Minibinder mutations against an Actinomycetota flavodoxin family protein

The site on this flavodoxin family protein posed a problem of mixed chemistry. It consisted mostly of loops, where exposed leucines and phenylalanines lay among backbone polar groups, acidic side chains and several arginines. A binder had to cover the greasy patches without leaving nearby polar groups short of partners.

Target sequence: MRAVVIYESLTGNTRKVADLVAAGLTEAGHPTVACPVTMIDYAALHEAELVVVGGWTDGLFFVAQRPGRLGRLKKIPAIAGKRALCYATYALDAGRVLEKLIAVVESKGAVVEGGMTIRRDRLEQGAADLVDRVLANVVSA

Starting binder sequence: QVEVNEDYLNDFLEEMQIVGKKIKKKYGGKGKKSKESKKNFKKAKKIYNKILKQLYKFYDGDFDIEELLELRQKFRDLAN

Here is the predicted structure of the unmutated complex.
């Protein structure tokens, strides 16, 4: 299976997860590249069966949390019919960021099979869990 | 003597979330809000947006650490 990880990252957390997921899937025999949303590898995206979309949590507890730089994430091209998973990194509270990120990816035509939130002090474990989910999980289809 | 790197910025943002929670408790409750509380809440949002603008510049090379530290202190002052 070919996959691509598309991410938006402010301080490196979301990028680190993306790099770890891409490495883990590739090591398991599933060629995967990670790219920032501002420099999407369109050839890899075209060939991909799975798109993993990562965002970071923007907002304070007094402002509704949202995917950081949402305008950039909305420029992801149409990916109609591709399978997708989402993840959102956070420090204290992700709020409803994962739900909002999933909605954006669904608006691009992907079949979003789920996602997870990943706290910044558990990036390696979160990435491993996401890889395990991809490798083991047959989302009911 | 502060090395500004991704770890520093992550700790900085976590502090801003903690401070923001205090600001919400102080000014952003669901009930009746004074004119002064609404003004301070709006000011806090403006400072937060300026902080993010500086952080966006970190990878572009236009980063101004002194402005970021001033904004942090203004944000802290609203929580106290």
């Amino acid at each position: 299976m070919r996959a691509v990880v598309i991410y938006e990252s402010l301080t490196g957390n979301t990028r680190k997860v993306a790099d770890l997921v891409a490495a883990g899937l590739t090591e398991a025999g599933h060629p995967t590249v990670a790219c920032p949303v501002t420099m999407i590898d369109y050839a890899a995206l075209h060939e991909a069966e799975l798109v993993v979309v990562g965002g970071w949590t923007d907002g304070l507890f007094f402002v509704a949390q949202r995917p950081g730089r949402l305008g950039r994430l909305k420029k992801i091209p149409a990916i109609a019919g591709k399978r997708a998973l989402c993840y959102a990194t956070y420090a204290l509270d992700a709020g409803r960021v994962l739900e909002k990120l999933i909605a954006v990816v669904e608006s691009k035509g992907a079949v979003v099979e789920g996602g997870m939130t990943i706290r910044r002090d558990r990036l390696e474990q979160g990435a491993a869990d996401l890889v395990d989910r991809v490798l083991a999980n047959v989302v009911s289809a | 003597q502060v090395e500004v790197n991704e770890d520093y910025l992550n700790d900085f943002l976590e502090e801003m979330q903690i401070v923001g929670k205090k600001i919400k408790k102080k000014y952003g409750g669901k009930g009746k809000k004074s004119k002064e509380s609404k003004k301070n809440f709006k000011k806090a949002k403006k400072i937060y947006n300026k902080i993010l603008k500086q952080l966006y510049k970190f990878y572009d090379g236009d980063f101004d650490i002194e402005e970021l530290l001033e904004l942090r202190q203004k944000f802290r002052d609203l929580a106290n």

All structures and binding effects here were computed, and only experiments could confirm them. Each candidate was made from, and compared with, the best design up to that point, called the parent.

Candidate 1. The predicted effect of N10K was much weaker binding. In the binder's first helix, N10 had hydrogen-bonded to target T11 and N13 and rested against target R120. With lysine, no reliable binding arrangement emerged, perhaps because a long cation fitted poorly in this polar niche beside an arginine. The parent was kept.

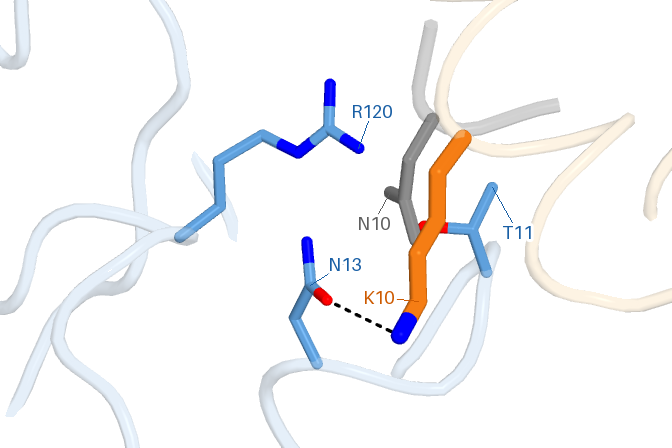
Binder mutation N10K, with the old side chain in gray, the new one in orange, and target T11, N13 and R120 in blue. Throughout, dashed lines are the polar contacts of just the one model drawn; the text goes by what most predictions agree on, which may be fewer bonds.

Candidate 2. With F41W and A44W in the second helix, the variant was expected to be a weaker binder than the parent. Binder F41 had lain against target F62, which A44 only grazed. The mutant could not be placed with confidence. Two tryptophans may have crowded this loop, though neither was tested alone, and both were dropped.

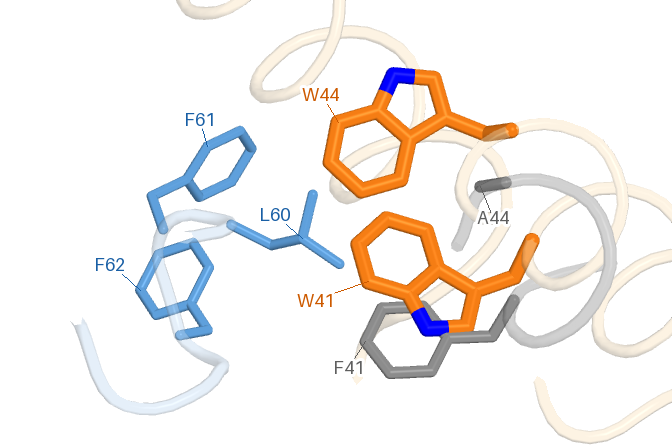
Binder mutations F41W and A44W with target L60, F61 and F62.

Candidate 3. When introduced into the second helix, L52E had essentially no predicted effect on binding. The leucine had only brushed target L10, W56 and D58. Glutamate formed a salt bridge with target R66 but also came close to the negative D58, so attraction and repulsion may have cancelled. The parent stayed.

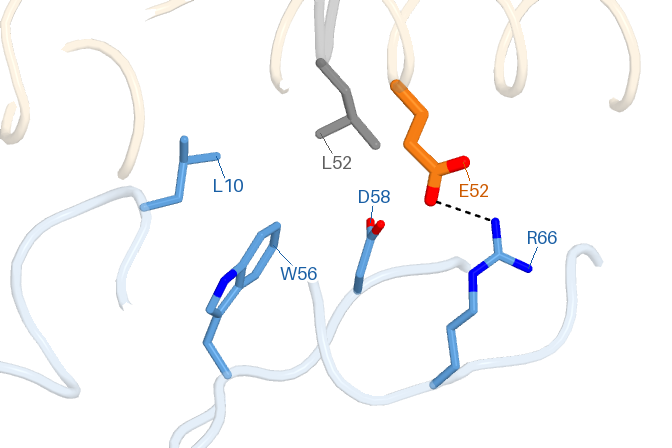
Binder mutation L52E with target L10, W56, D58 and R66.

Candidate 4. Together, S37N and L52I made the design bind better in the prediction. Binder position 37 had no lasting target contact with either residue. I52 packed against target L10 and W56, which leucine had hardly reached, and binder Y56 gained hydrogen bonds to target E8 and W56. The branched isoleucine plausibly fitted this hydrophobic patch better, although its effect was not isolated. Both mutations were carried forward.

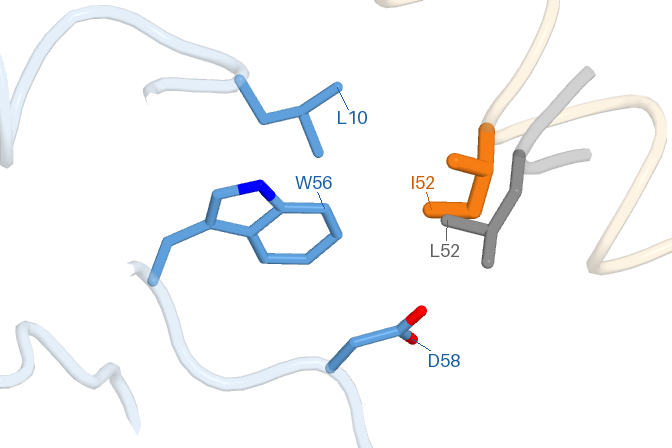
Binder mutation L52I with target L10, W56 and D58.

Candidate 5. For the variant with E6H and F75Y, predicted affinity fell. In the first helix, histidine hydrogen-bonded to the backbone of target T11 but gave up the glutamate's salt bridge with target R15. In the third, tyrosine lost the phenylalanine's contact with target L60. Either loss could have been responsible, and neither mutation was kept.

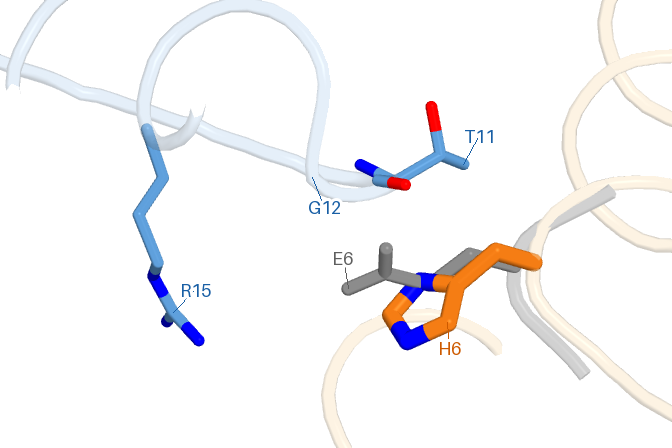
Binder mutation E6H with target T11, G12 and R15.

Candidate 6. The computed effect of Y59F, in the second helix, was weaker binding. The tyrosine had made only glancing contact with target L10, T11, G12 and R15, whereas phenylalanine packed against T11. These contacts did not explain the decline, though the hydroxyl may have suited the loop's exposed backbone. Tyrosine was retained.

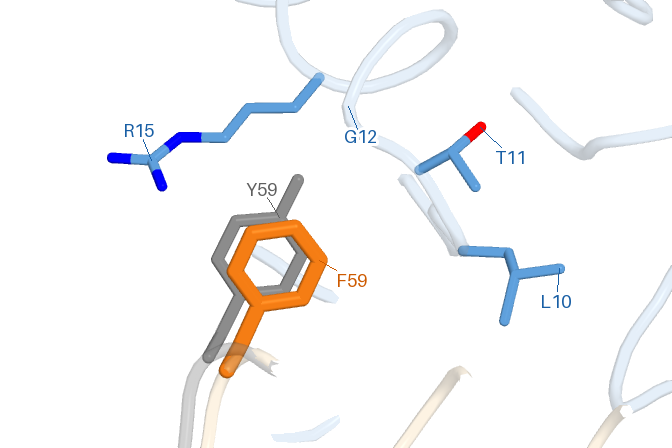
Binder mutation Y59F with target L10, T11, G12 and R15.

Candidate 7. Carrying K21F and Y56R, this variant was predicted to bind more weakly than the parent. Position 21, in the first helix, made no sustained target contact before or after. In the second helix, binder Y56 had hydrogen-bonded to target E8 and W56 and packed against them, L10 and R69. Arginine kept only the L10 and R69 contacts and brought like charges together at R69, a plausible cost. The pair was discarded.

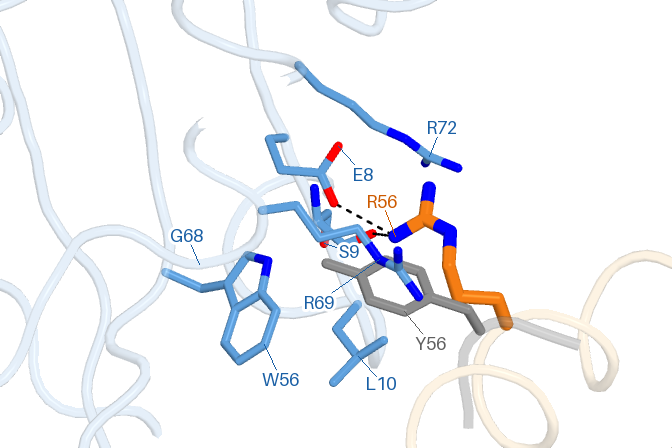
Binder mutation Y56R with target E8, L10, W56 and R69.

Candidate 8. When introduced together, N10D and Y56R impaired modelled binding. Binder D10 kept hydrogen bonds to target T11 and N13 and added a salt bridge with R120, but lost the bond to the T11 backbone. Binder R56 again lacked the tyrosine's hydrogen bonds and sat beside the positive target R69. The aspartate's own effect could not be separated, and the parent stood.

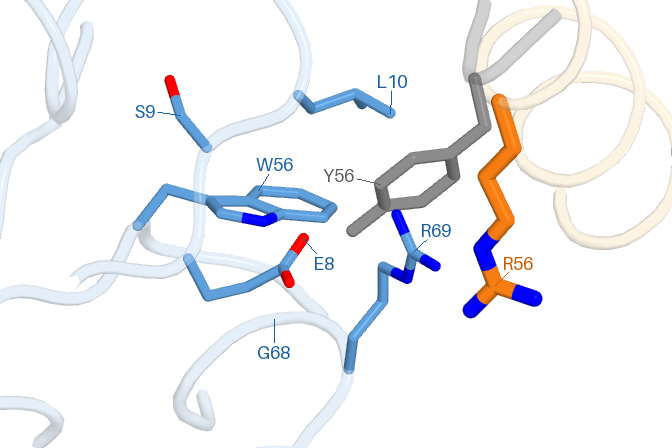
Binder mutation Y56R with target E8, L10, W56 and R69.

Candidate 9. On its own, Y56E made the design bind worse in the model. Glutamate touched target L10 and R69 but made no salt bridge and lost the hydrogen bonds to E8 and W56. Binder I52 also lost contact with target W56. This suggested that the position needed tyrosine's ring and hydroxyl more than a charge of either sign. Y56 stayed in the binder.

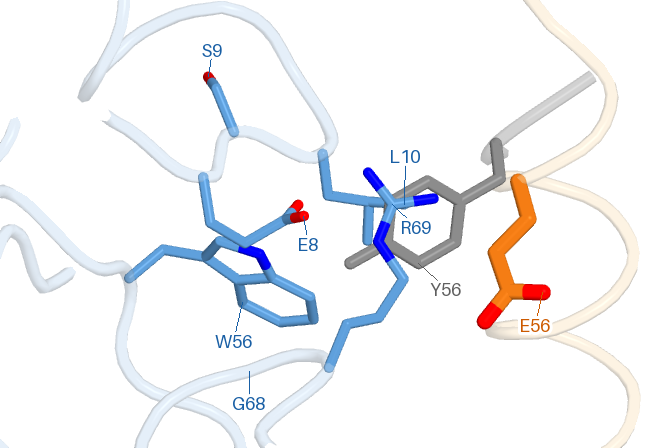
Binder mutation Y56E with target E8, L10, W56 and R69.

Candidate 10. For the L55M and Y56N variant, predicted affinity fell sharply. In the second helix, methionine lay against target L10 just as leucine had. The short asparagine hydrogen-bonded to target R69 but no longer reached E8, L10 or W56, making the missing tyrosine the likelier cause. The candidate was set aside.

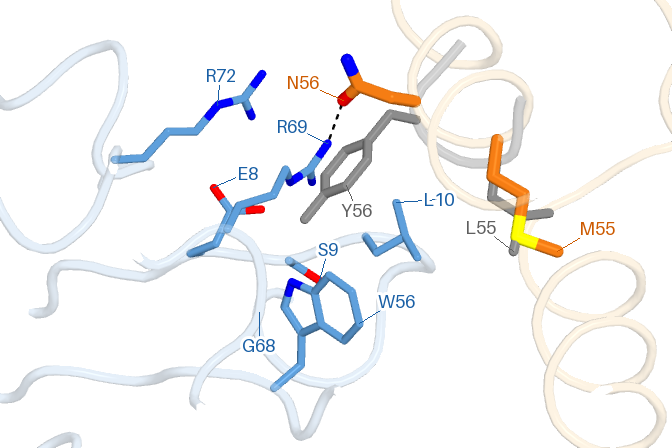
Binder mutations L55M and Y56N with target E8, L10, W56 and R69.

Candidate 11. The expected effect of Y48R with Y56K was far weaker binding. Binder Y48, in the second helix, had hydrogen-bonded to target D58 and packed against L60, while binder Y56 had engaged target E8 and W56. With both rings replaced by flexible cations, no dependable complex was modelled, presumably because two anchors went at once. The parent remained.

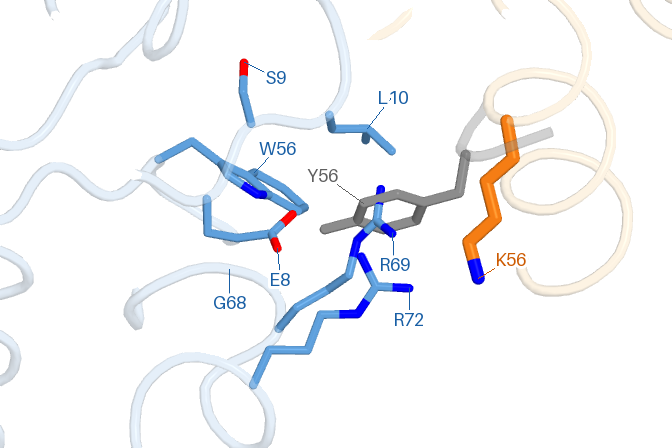
Binder mutation Y56K with target E8, L10, W56 and R69.

Candidate 12. The K21R and Y48T variant was modelled as a weaker binder than the parent. Unlike the lysine, binder R21 reached target F62 and L92 and formed a salt bridge with D93. Binder T48 still touched target L60 but lost the hydrogen bond to D58, and binder Y56 lost both of its hydrogen bonds. These losses apparently outweighed the new contacts, and neither mutation was adopted.

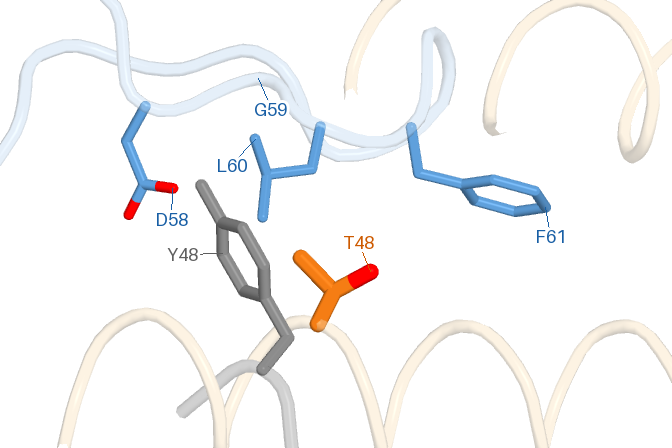
Binder mutation Y48T with target D58, G59, L60 and F61.

Candidate 13. When introduced alone, N10S improved predicted binding. Serine gave up the asparagine's hydrogen bonds to target T11, kept one to N13 and added one to R120. Elsewhere, binder D7 paired with target K16, binder L13 reached target W56, and binder I18 met target L92. A small polar side chain may have let the first helix settle more closely. This became the parent.

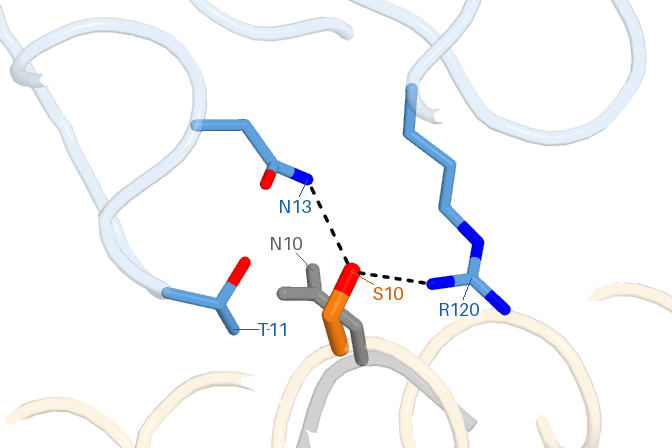
Binder mutation N10S with target T11, N13 and R120.

Candidate 14. Together, Q17L and Y48K made the design bind much worse in the prediction. In the first helix, leucine kept the glutamine's contact with target L92 and added G59 and L60. Binder K48 formed a salt bridge with target D58 and touched L60 and F62, but lacked the tyrosine's hydrogen bond to the G59 backbone. Binder E6, L13 and I18 also lost packing. Charge pairing seemed a poor substitute for the tyrosine, though Q17L may have shared the blame. Both were dropped.

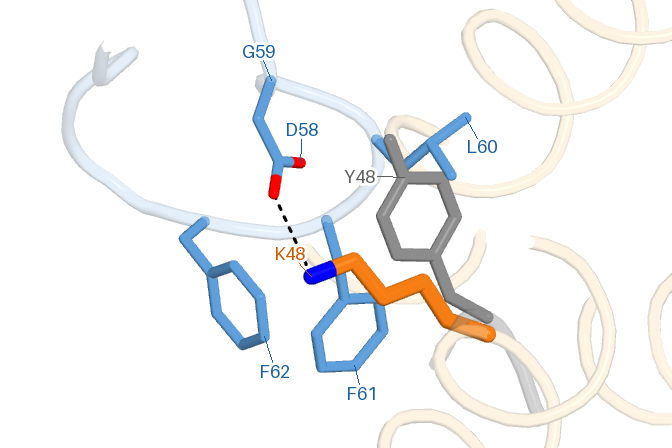
Binder mutation Y48K with target D58, G59, L60 and F62.

Candidate 15. For the I18L variant, predicted affinity rose. This first-helix position packed against target L92 both before and after, so the contacts did not explain the gain. Leucine generally favors helices more than isoleucine does, which may have helped. The mutation was carried forward.

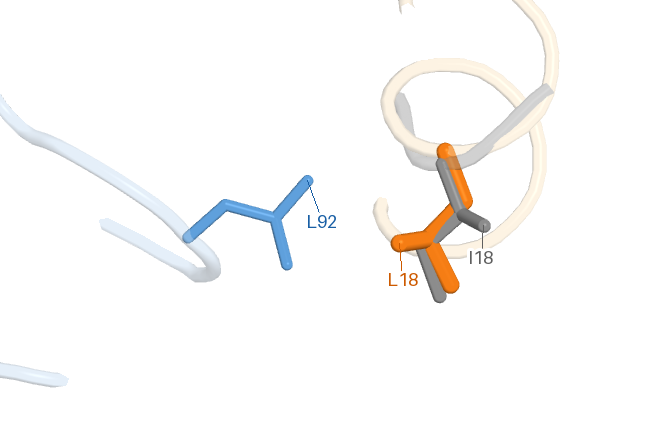
Binder mutation I18L with target L92.

Candidate 16. The predicted effect of K45E with L55M was stronger binding. In the second helix, position 45 shifted its packing from target F62 to L60 without forming a salt bridge, while M55 kept the leucine's contact with target L10. Binder Y59 gained packing against target L10 and a hydrogen bond to the G12 backbone. The helix may have seated better, but neither mutation could be credited alone. Both entered the parent.

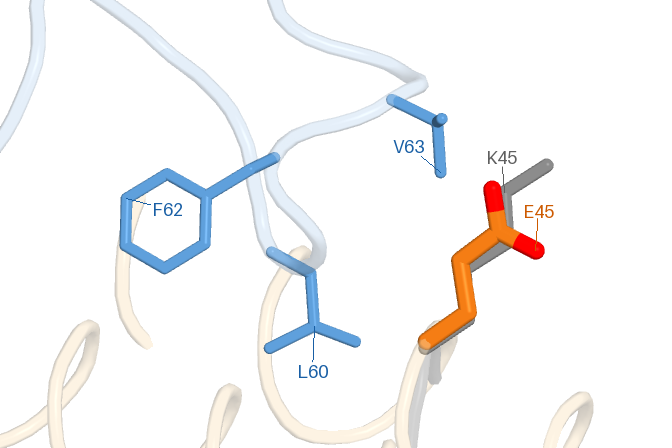
Binder mutation K45E with target L60, F62 and V63.

Candidate 17. With G28M and K74E, the variant was expected to be about as good a binder as the parent. Neither position, in the first and third helices respectively, held a target contact before or after. Binder I23 lost its contact with target F61 at no evident cost. The parent was kept.

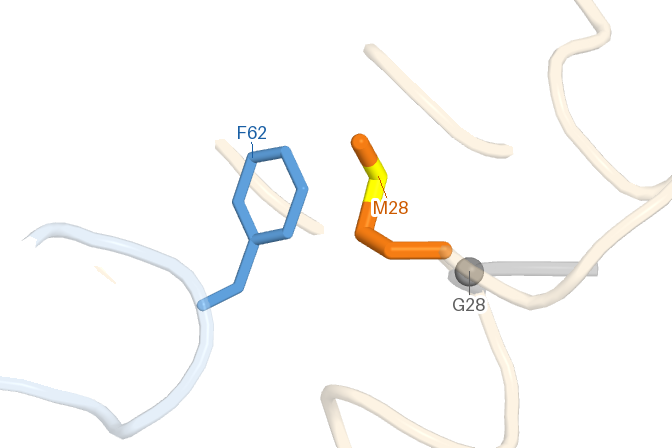
Binder mutation G28M with target F62.

The best design overall was candidate 16, which carried N10S, I18L, S37N, K45E, L52I and L55M. Its interface was modelled with confidence, and it was predicted to bind far better than the starting design.

Final binder sequence: QVEVNEDYLSDFLEEMQLVGKKIKKKYGGKGKKSKENKKNFKKAEKIYNKIIKQMYKFYDGDFDIEELLELRQKFRDLAN

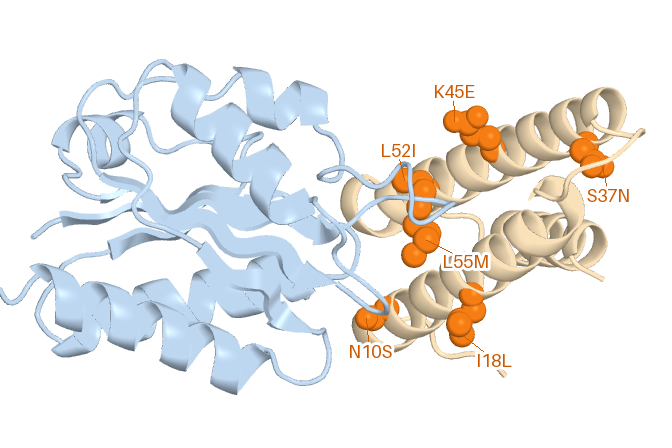
The final complex, with the target in pale blue, the binder in pale orange, and side chains that differ from the start as orange spheres.

The predictions favored tyrosines at three positions on the binder's second helix, where each combined ring packing with hydrogen bonding. Y48 met target D58, G59 and L60; Y56 met target E8, L10, W56 and R69; and Y59 met the backbone of target L10 and G12. Every candidate that replaced one fared worse, although the changes at 48 were never isolated. Between them, binder I52 and M55 supplied hydrophobic cover for target W56 and L10.

On the first helix, the predictions favored a small polar serine at 10, facing target N13 and R120, and leucine at 18 against target L92. The best design also kept acidic side chains opposite the arginines, with binder E6 at target R15 and binder D11 and E14 at target R120. Binder L13 packed against target L10 and W56, and binder F41 and F75 against target F61 and L60, respectively. The predictions argued against lysine at binder position 10, paired tryptophans at 41 and 44, and trading an interface tyrosine for a charged or short side chain, even where a new salt bridge formed.